# Nanobody Swaps Against an eL8/eL30/eS12/Gadd45-Domain Protein

A cysteine in a strand, with an arginine and a valine right after it, marks the middle of this binding site. It belongs to a ribosomal protein eL8/eL30/eS12/Gadd45 domain-containing protein from Gemmatimonadota bacterium, and the binder facing it is a nanobody. Every structure and every outcome below is computed; nothing has been measured in a laboratory.

Target sequence: MENASGRARVLEMLGLAQRAGAVERGVDAARRAVREGRARLVLIAEDASAAQLKKITGLLEHRSVPCRVVGARDALGAAVGGPVLSAVAVTRREFAEPMLRHLQDGEGGRPEASGGR

Starting nanobody sequence: QVQLVESGGGLVQAGGSLRLSCAASERISSFDIVGWFRQAPGKEREFVAAINWRSGSTDYADSVKGRFTISRDNNKNTISLQMNSLKPEDTAVYYCAATNIDDTTYRERFFIHWGQGTQVTVSS

This is the structural model for those sequences.
Amino acid sequence: MENASGRARVLEMLGLAQRAGAVERGVDAARRAVREGRARLVLIAEDASAAQLKKITGLLEHRSVPCRVVGARDALGAAVGGPVLSAVAVTRREFAEPMLRHLQDGEGGRPEASGGR
Amino acid sequence: QVQLVESGGGLVQAGGSLRLSCAASERISSFDIVGWFRQAPGKEREFVAAINWRSGSTDYADSVKGRFTISRDNNKNTISLQMNSLKPEDTAVYYCAATNIDDTTYRERFFIHWGQGTQVTVSS
Repeated sequence: MENASGRARVLEMLGLAQRAGAVERGVDAARRAVREGRARLVLIAEDASAAQLKKITGLLEHRSVPCRVVGARDALGAAVGGPVLSAVAVTRREFAEPMLRHLQDGEGGRPEASGGR
Repeated sequence: QVQLVESGGGLVQAGGSLRLSCAASERISSFDIVGWFRQAPGKEREFVAAINWRSGSTDYADSVKGRFTISRDNNKNTISLQMNSLKPEDTAVYYCAATNIDDTTYRERFFIHWGQGTQVTVSS
């Protein structure tokens, strides 16, 4: 539940980042941005295929680029005004850093995990 | 190819303890998250515990909190799971798994590398 709120905000912020030219759309473009050292954050759709996950993670294992899960592929594509997408890379820190904070805060708020039983 | 190898499984009486270890063929620091899952017969594989390698932050399934402790040993390139106060319901195959995808709900599909598993059997 809390992840859904933080993910929704990140998808909105992703739209802003796309309009500012700070988003590489798709698995291949995201991988290129990671290889070239331009990626600050990789966002993965929750329903990305196993093969696409392996393509991304193979590059991340030797790099310090954070990778997070957001909504479904159609939501990710819609957020950037494009087709269904399994991954994107955010290339500017001023967009990536607030997104990372929202994904942490979306885990049930900063000090407590309110959903625990 | 990354290989994860579990050890330390076995048969133990209820109330007893076991320590599982997981070694990796590469530097375990290459992964952001390393953890343990388990699968009891006839059940879905479930999350047990995870550690963020860089921060040292840990997370546990509610069913094991206070009884299990995950830890890292950078010198030995291993992650360990200390399991205390074991119950028959802890009987399962325990798998080590690793990923660079930080999914806050620890869904198994986001863990990319898996060990073969080690059997833990807790008898009453």

Numbering runs sequentially along each chain, so it does not follow an antibody scheme. The cysteine is the target's C67, followed by R68 and V69. On one side lie the target's helix residues L53, T57 and E61; on another, a loop beginning at E46. The binder's CDR3 does most of the work. Its I101 sits against L53, T57 and C67, its R107 forms a salt bridge with E46, and its R109 reaches the backbone of E46 and A48. CDR1 adds F31, which rests on E61.

Each mutant is compared with the parent sequence, meaning the best design so far.

## D102Y

Residue 102 lies in CDR3, where its backbone pairs with the backbone of the target's C67. The aspartate side chain also packs against the target's R68 and forms a salt bridge with it. The swap puts a neutral aromatic ring there.

Predicted binding is essentially unchanged, and the parent sequence keeps D102. Y102 holds the C67 pairing, adds a backbone pairing with V69, and packs on R68 and D105. The new aromatic contact possibly makes up for the lost charge pair.

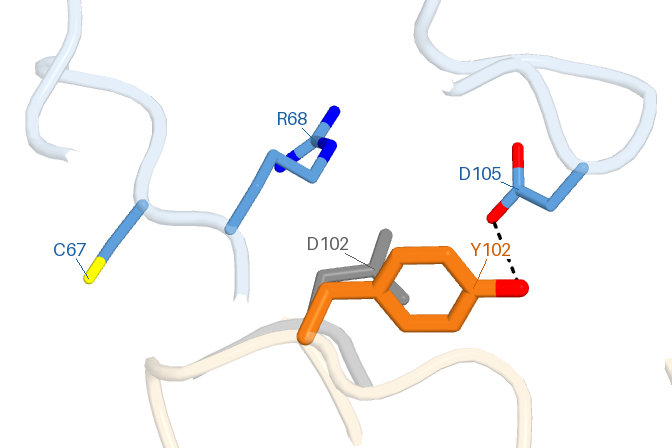
D102Y in close-up, with the old side chain in gray, the new one in orange and the target's C67, R68 and D105 in blue. Here and below, any dashes link polar atoms that lie close in one sampled model; the text follows the consensus of the predictions, so the two can differ.

## R109K

The CDR3 arginine R109 hydrogen-bonds through its side chain to the backbone of the target's E46 and A48. Lysine keeps the positive charge but has a different, smaller polar head.

The mutant comes out far behind in the prediction, so R109 stays. K109 still reaches both backbone positions and also packs on L53. The damage shows up elsewhere: the binder's R107 loses its salt bridge with E46, and N100 loses its contact with L60. Lysine offers fewer hydrogen-bonding groups than arginine, which may leave the loop less firmly held.

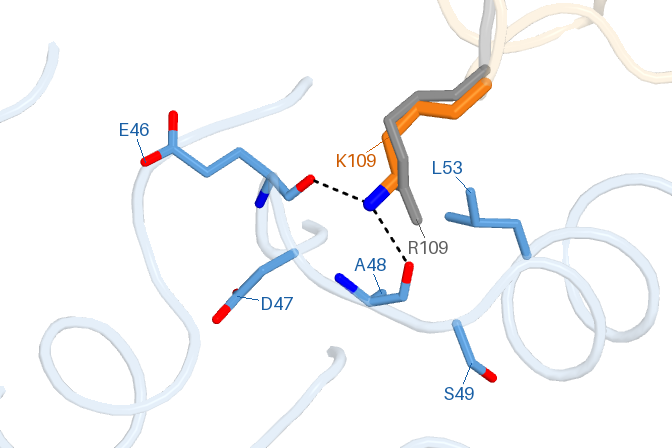
R109K in close-up, with the target's E46, D47, A48, S49 and L53.

## S30E, F31Y and N100T

These swaps sit around the target's E61. In CDR1, S30 makes only marginal contact with E61, while F31 packs on it. In CDR3, N100 packs on L60 and E61.

The modelled interaction gets much weaker, and none of the three is kept. E30 gains a hydrogen bond to the target's H62, but Y31 and T100 keep only slight contacts. The loss of packing around E61 is a plausible cause, though the three swaps cannot be separated.

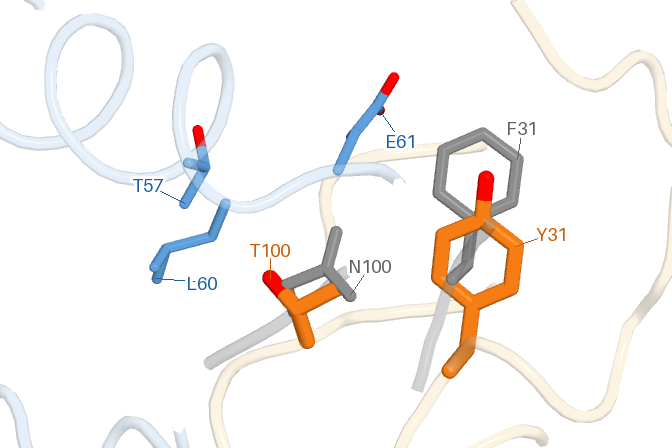
N100T and F31Y in close-up, with the target's T57, L60 and E61.

## I101F

I101 is the greasy centre of CDR3, packed on the target's L53, T57 and C67. Phenylalanine is also hydrophobic, but larger and flat.

Predicted binding is sharply reduced, and I101 remains. The model does not settle on a reliable placement for the mutant, so there are no new contacts to interpret. The extra bulk may not fit where isoleucine does.

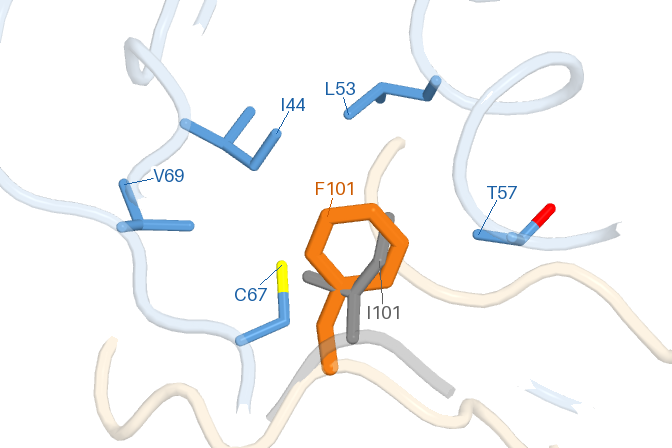
I101F in close-up, with the target's I44, L53, T57, C67 and V69.

## D103N, R107L and R109Y

All three swaps remove charge from CDR3. D103 forms a salt bridge with the target's R7 and packs on V69; R107 pairs with E46, although it also lies near the like-charged R7; R109 holds the backbone of E46 and A48.

This mutant falls far behind the parent sequence, which is carried on unaltered. Again the prediction gives no dependable pose. Losing several charged contacts at once is a reasonable explanation, but the share of each swap is unknown.

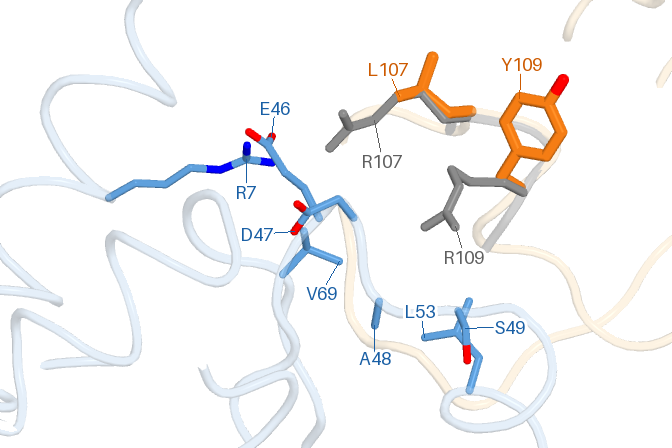
R109Y and R107L in close-up, laid onto the earlier design's pose, with the target's R7, E46, D47, A48, S49, L53 and V69.

## R107Y

Here R107 changes alone, replacing the arginine that pairs with the target's E46 with a neutral aromatic residue.

The prediction puts the mutant far behind, and R107 is retained. Y107 finds no lasting contact on the target, and F31 in CDR1 loses its packing on E61 as the pose shifts. Tyrosine carries no positive charge to answer E46, which probably matters here.

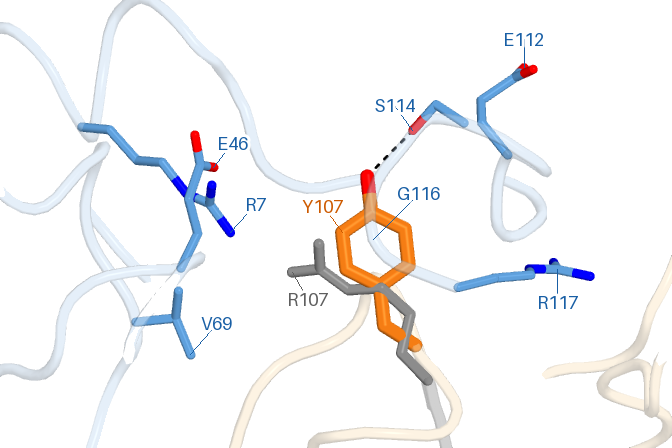
R107Y in close-up, with the target's R7, E46, V69, E112, S114, G116 and R117.

## D32E, D102Y and T105R

D102Y returns with two partners. D32 in CDR1 and T105 in CDR3 have no steady contact with the target, while D102 has the C67 pairing and the R68 salt bridge described earlier.

This mutant comes out ahead in the prediction, and all three swaps are carried forward. E32 now forms a salt bridge with the target's R68, Y102 packs on R68 and pairs with the backbone of C67 and V69, and R105 only grazes E2, R7 and E46. Some older contacts disappear, including F31 on E61. Since D102Y alone changes little, the gain may owe something to the longer acid at 32, but T105R or the combination could also contribute.

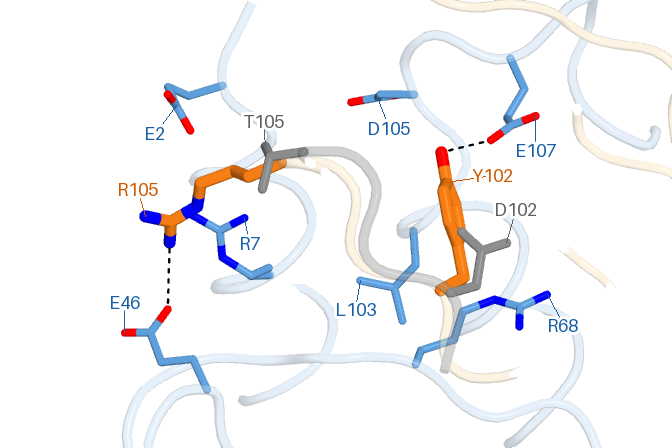
D102Y and T105R in close-up, with the target's E2, R7, E46, R68, L103, D105 and E107.

## E32Q, I101L and Y102L

The parent sequence now has E32 paired with the target's R68, I101 packed on I44, T57 and C67, and Y102 on R68. The swaps make position 32 neutral and put leucine at both CDR3 positions.

Predicted binding drops by a large margin, and the parent sequence stands. Q32 has no steady contact. L101 packs on T57, C67 and V69, and L102 keeps its backbone pairings and its packing on R68. D103 gains a salt bridge with R68, but R107 loses the one with E46. Glutamine's lack of charge may be part of the problem; the trial cannot isolate it.

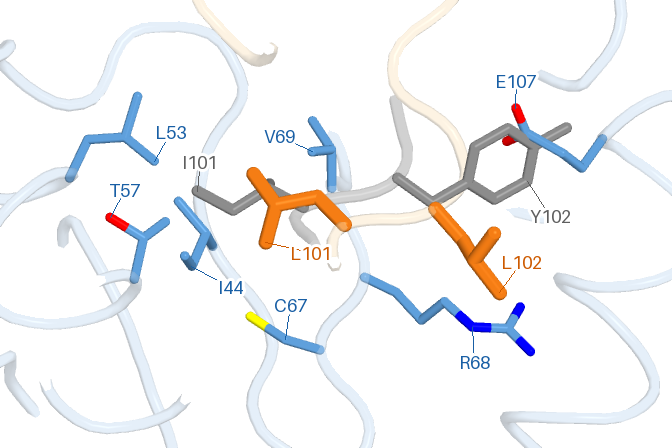
Y102L and I101L in close-up, with the target's I44, L53, T57, C67, R68, V69 and E107.

## D59L, Y102E and H113Y

D59 in CDR2 has no steady target contact, Y102 packs on the target's R68, and H113 in CDR3 hydrogen-bonds to E61.

The modelled interaction becomes weaker, by a plain rather than a large margin, and the swaps are dropped. On paper contacts are gained: L59 packs on P111, E102 forms a salt bridge with R68, and R105 pairs with E112. Y113 packs on E61. E102 does lie near the like-charged E107, but the contacts as a whole do not explain the result.

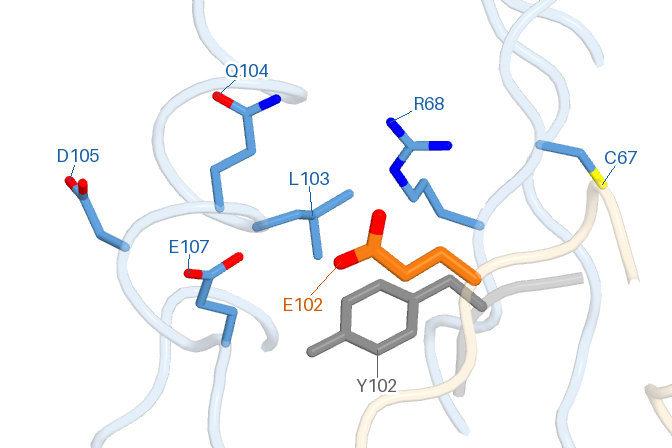
Y102E in close-up, with the target's C67, R68, L103, Q104, D105 and E107.

## D103P, R109K and H113Y

D103 now packs on the target's V69 without its earlier salt bridge, R109 still holds the backbone of E46 and A48, and H113 bonds to E61.

The mutant ranks far behind, leaving the parent sequence as it was. P103 moves to P111, Y113 packs on E61, and K109 keeps both backbone bonds while touching L53. R107 once more loses its salt bridge with E46. That echoes R109K alone, so the lysine is a likely contributor, though not a proven sole cause.

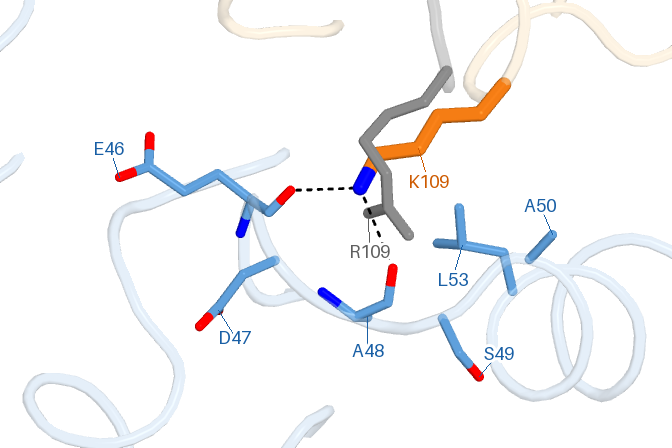
R109K in close-up, with the target's E46, D47, A48, S49, A50 and L53.

## W53I

W53 sits in CDR2 and has no steady contact with the target. The swap replaces a large aromatic side chain with a smaller aliphatic one.

Predicted binding is improved, and I53 joins the parent sequence. I53 touches nothing on the target either. Its neighbourhood changes instead: F47 in the framework packs on G108, while D59 packs on G106 and hydrogen-bonds to the backbone of E107. The smaller side chain may let this face of the nanobody sit closer to the loop, an indirect effect at best.

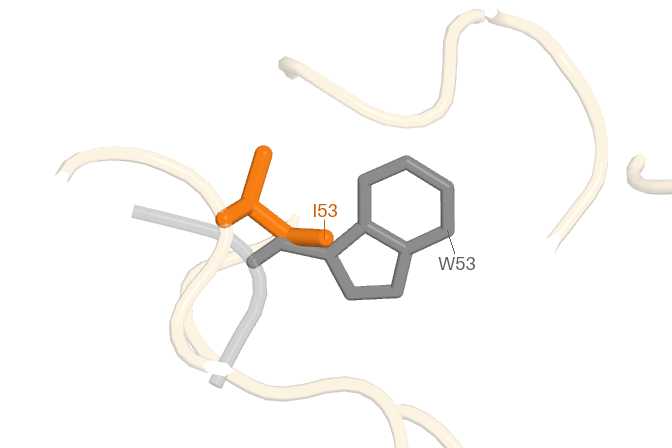
W53I in close-up, where no target residue is close enough to be drawn.

## D103V, R109I and I112T

D103 packs on the target's V69, R109 holds the backbone of E46 and A48, and I112 packs on T57. The first two swaps remove charge, and the third replaces a hydrophobic side chain with a smaller polar one.

The mutant lands far behind in the prediction, so all three original residues stay. No trustworthy pose emerges. Isoleucine cannot form the side-chain hydrogen bonds of R109, a likely factor among three inseparable changes.

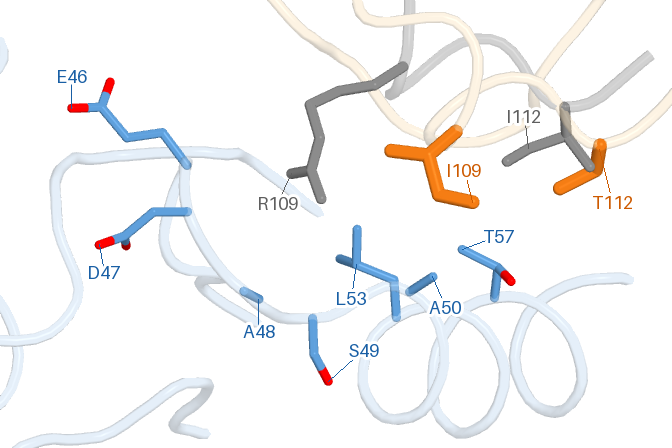
R109I and I112T in close-up, with the target's E46, D47, A48, S49, A50, L53 and T57.

## T104A, R109Y and F110Y

T104 has become a busy CDR3 residue: it packs on the target's N3, D105 and E107, hydrogen-bonds to R7 and E107, and pairs backbone to backbone with E107. R109 keeps its usual bonds, and F110 packs on E46, L53 and V69.

The modelled interaction weakens greatly, and nothing is adopted. A104 barely meets R7. Y109 shifts to the backbone of A50, and Y110 bonds to the backbone of E46 while still packing on L53 and V69. The F47 and D59 contacts vanish. Alanine has no hydroxyl to offer, which fits the thinner contacts at 104, but the blame is shared.

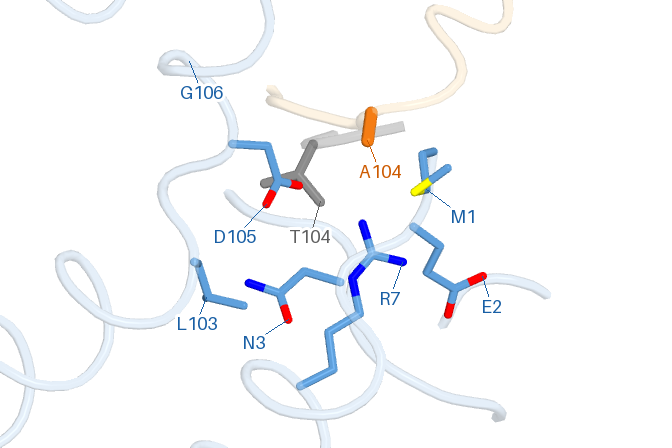
T104A in close-up, with the target's M1, E2, N3, R7, L103, D105 and G106.

## I101H, R105K and F110M

I101 packs on the target's T57 and C67, R105 on E107, and F110 on E46, L53 and V69. Histidine brings polarity to the first position, lysine keeps the charge at the second, and methionine removes the ring at the third.

Predicted binding is much reduced, and the parent sequence goes on unchanged. The model offers no reliable pose. A polar residue at 101 suits a hydrophobic contact poorly, though the trial does not single it out.

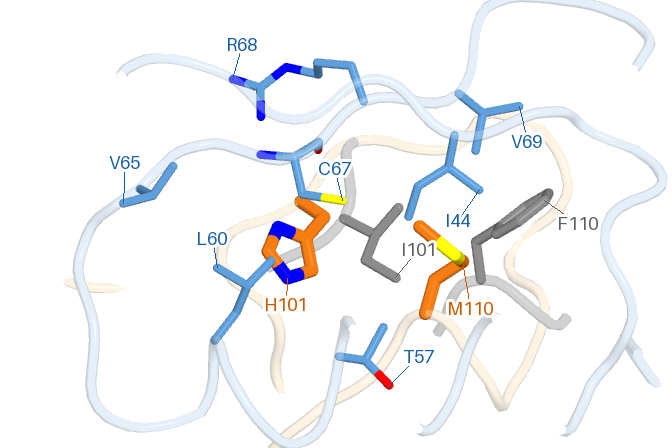
I101H and F110M in close-up, with the target's I44, T57, L60, V65, C67, R68 and V69.

## T104V, R107I and F110L

The parent residues are T104, with its contacts to the target's N3, R7, D105 and E107; R107, paired with E46; and F110, packed on E46, L53 and V69.

The prediction places this mutant far behind, and the swaps are discarded. V104 packs on E2 and D105, L110 keeps only V69, and I107 has no steady contact. The F47 and D59 contacts are lost as well. Removing the charge that faces E46 is one probable cause, in line with R107Y alone.

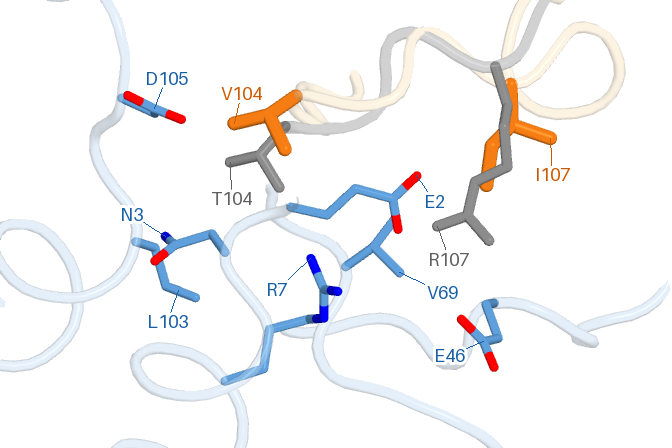
T104V and R107I in close-up, with the target's E2, N3, R7, E46, V69, L103 and D105.

## E32D

This swap restores the starting residue at position 32, where E32 forms a salt bridge with the target's R68. Aspartate has the same charge on a shorter side chain.

The mutant comes out far behind, and E32 is kept. D32 only just reaches R68, and the F47 and D59 contacts disappear, although H113 gains packing on E61. The shorter acid probably cannot hold R68 as well.

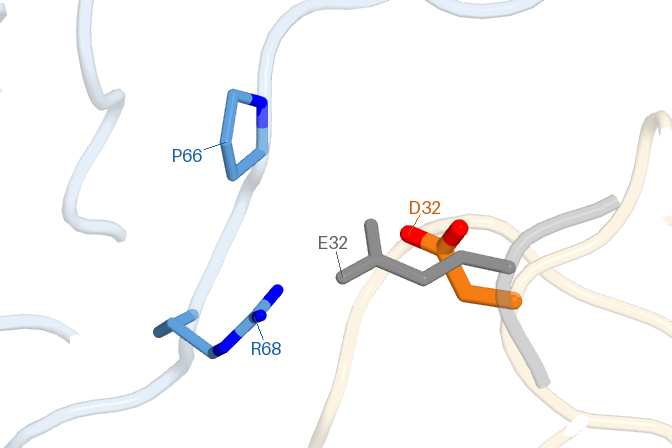
E32D in close-up, with the target's P66 and R68.

## Y102W

Y102 now does more than when it first appeared. Besides its backbone pairings with the target's C67 and V69, it packs on R68 and Q104 and hydrogen-bonds through its side chain to the backbone of Q104 and G106.

Predicted binding is strongly reduced, and Y102 remains. W102 keeps the backbone pairings and R68 but loses Q104 and G106, along with the F47 and D59 contacts. Tryptophan is bulkier and lacks tyrosine's hydroxyl, which may explain the lost polar contacts.

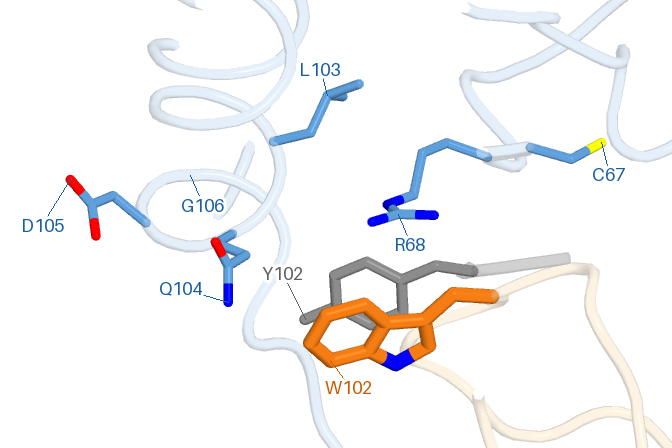
Y102W in close-up, with the target's C67, R68, L103, Q104, D105 and G106.

## The Final Sequence

The best design carries D32E, W53I, D102Y and T105R. It comes out far ahead of the starting nanobody in the prediction, with a confidently modelled interface.

Final nanobody sequence: QVQLVESGGGLVQAGGSLRLSCAASERISSFEIVGWFRQAPGKEREFVAAINIRSGSTDYADSVKGRFTISRDNNKNTISLQMNSLKPEDTAVYYCAATNIYDTRYRERFFIHWGQGTQVTVSS

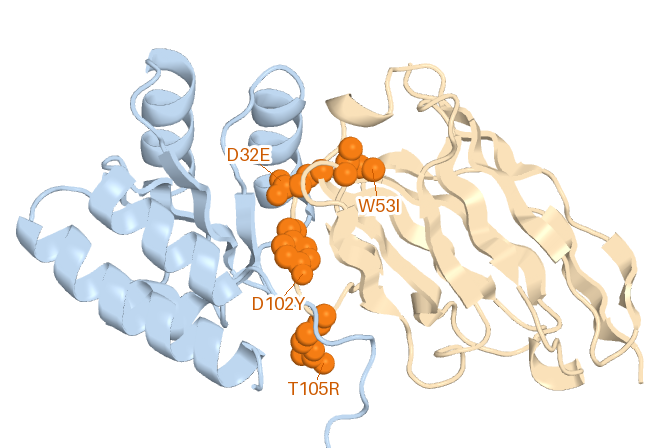
The whole final complex, with the target in pale blue, the binder in pale orange and the side chains that differ from the start as orange spheres.

## What This Target Wants from a Binder

The predictions favor a CDR3 that lies along the target's C67 and V69 and places isoleucine at 101. Phenylalanine there fails alone, and leucine and histidine fail in company. Arginine is favored at 107, facing E46, and at 109, holding the E46 and A48 backbone. Single swaps support both, and lysine is no substitute at 109.

Near the target's R68, the predictions favor glutamate at 32 over the shorter aspartate. Position 102 depends on its surroundings: aspartate and tyrosine are equivalent at the start, but in the final design tyrosine is clearly preferred to tryptophan.

Other lessons are less certain. T104 and F110 make many contacts, and every mutant that alters them fares badly, but always alongside other swaps. The same caution applies to D103 and I112, and to the benefit of R105. At 53, isoleucine is favored over tryptophan without touching the target, a reminder that a residue outside the contact area can still matter.

What the predictions advise against is neutralizing the arginines that face the E46 loop, enlarging I101, or shortening the acid that meets R68. They also warn against counting contacts alone, since a mutant can gain several and still fall behind.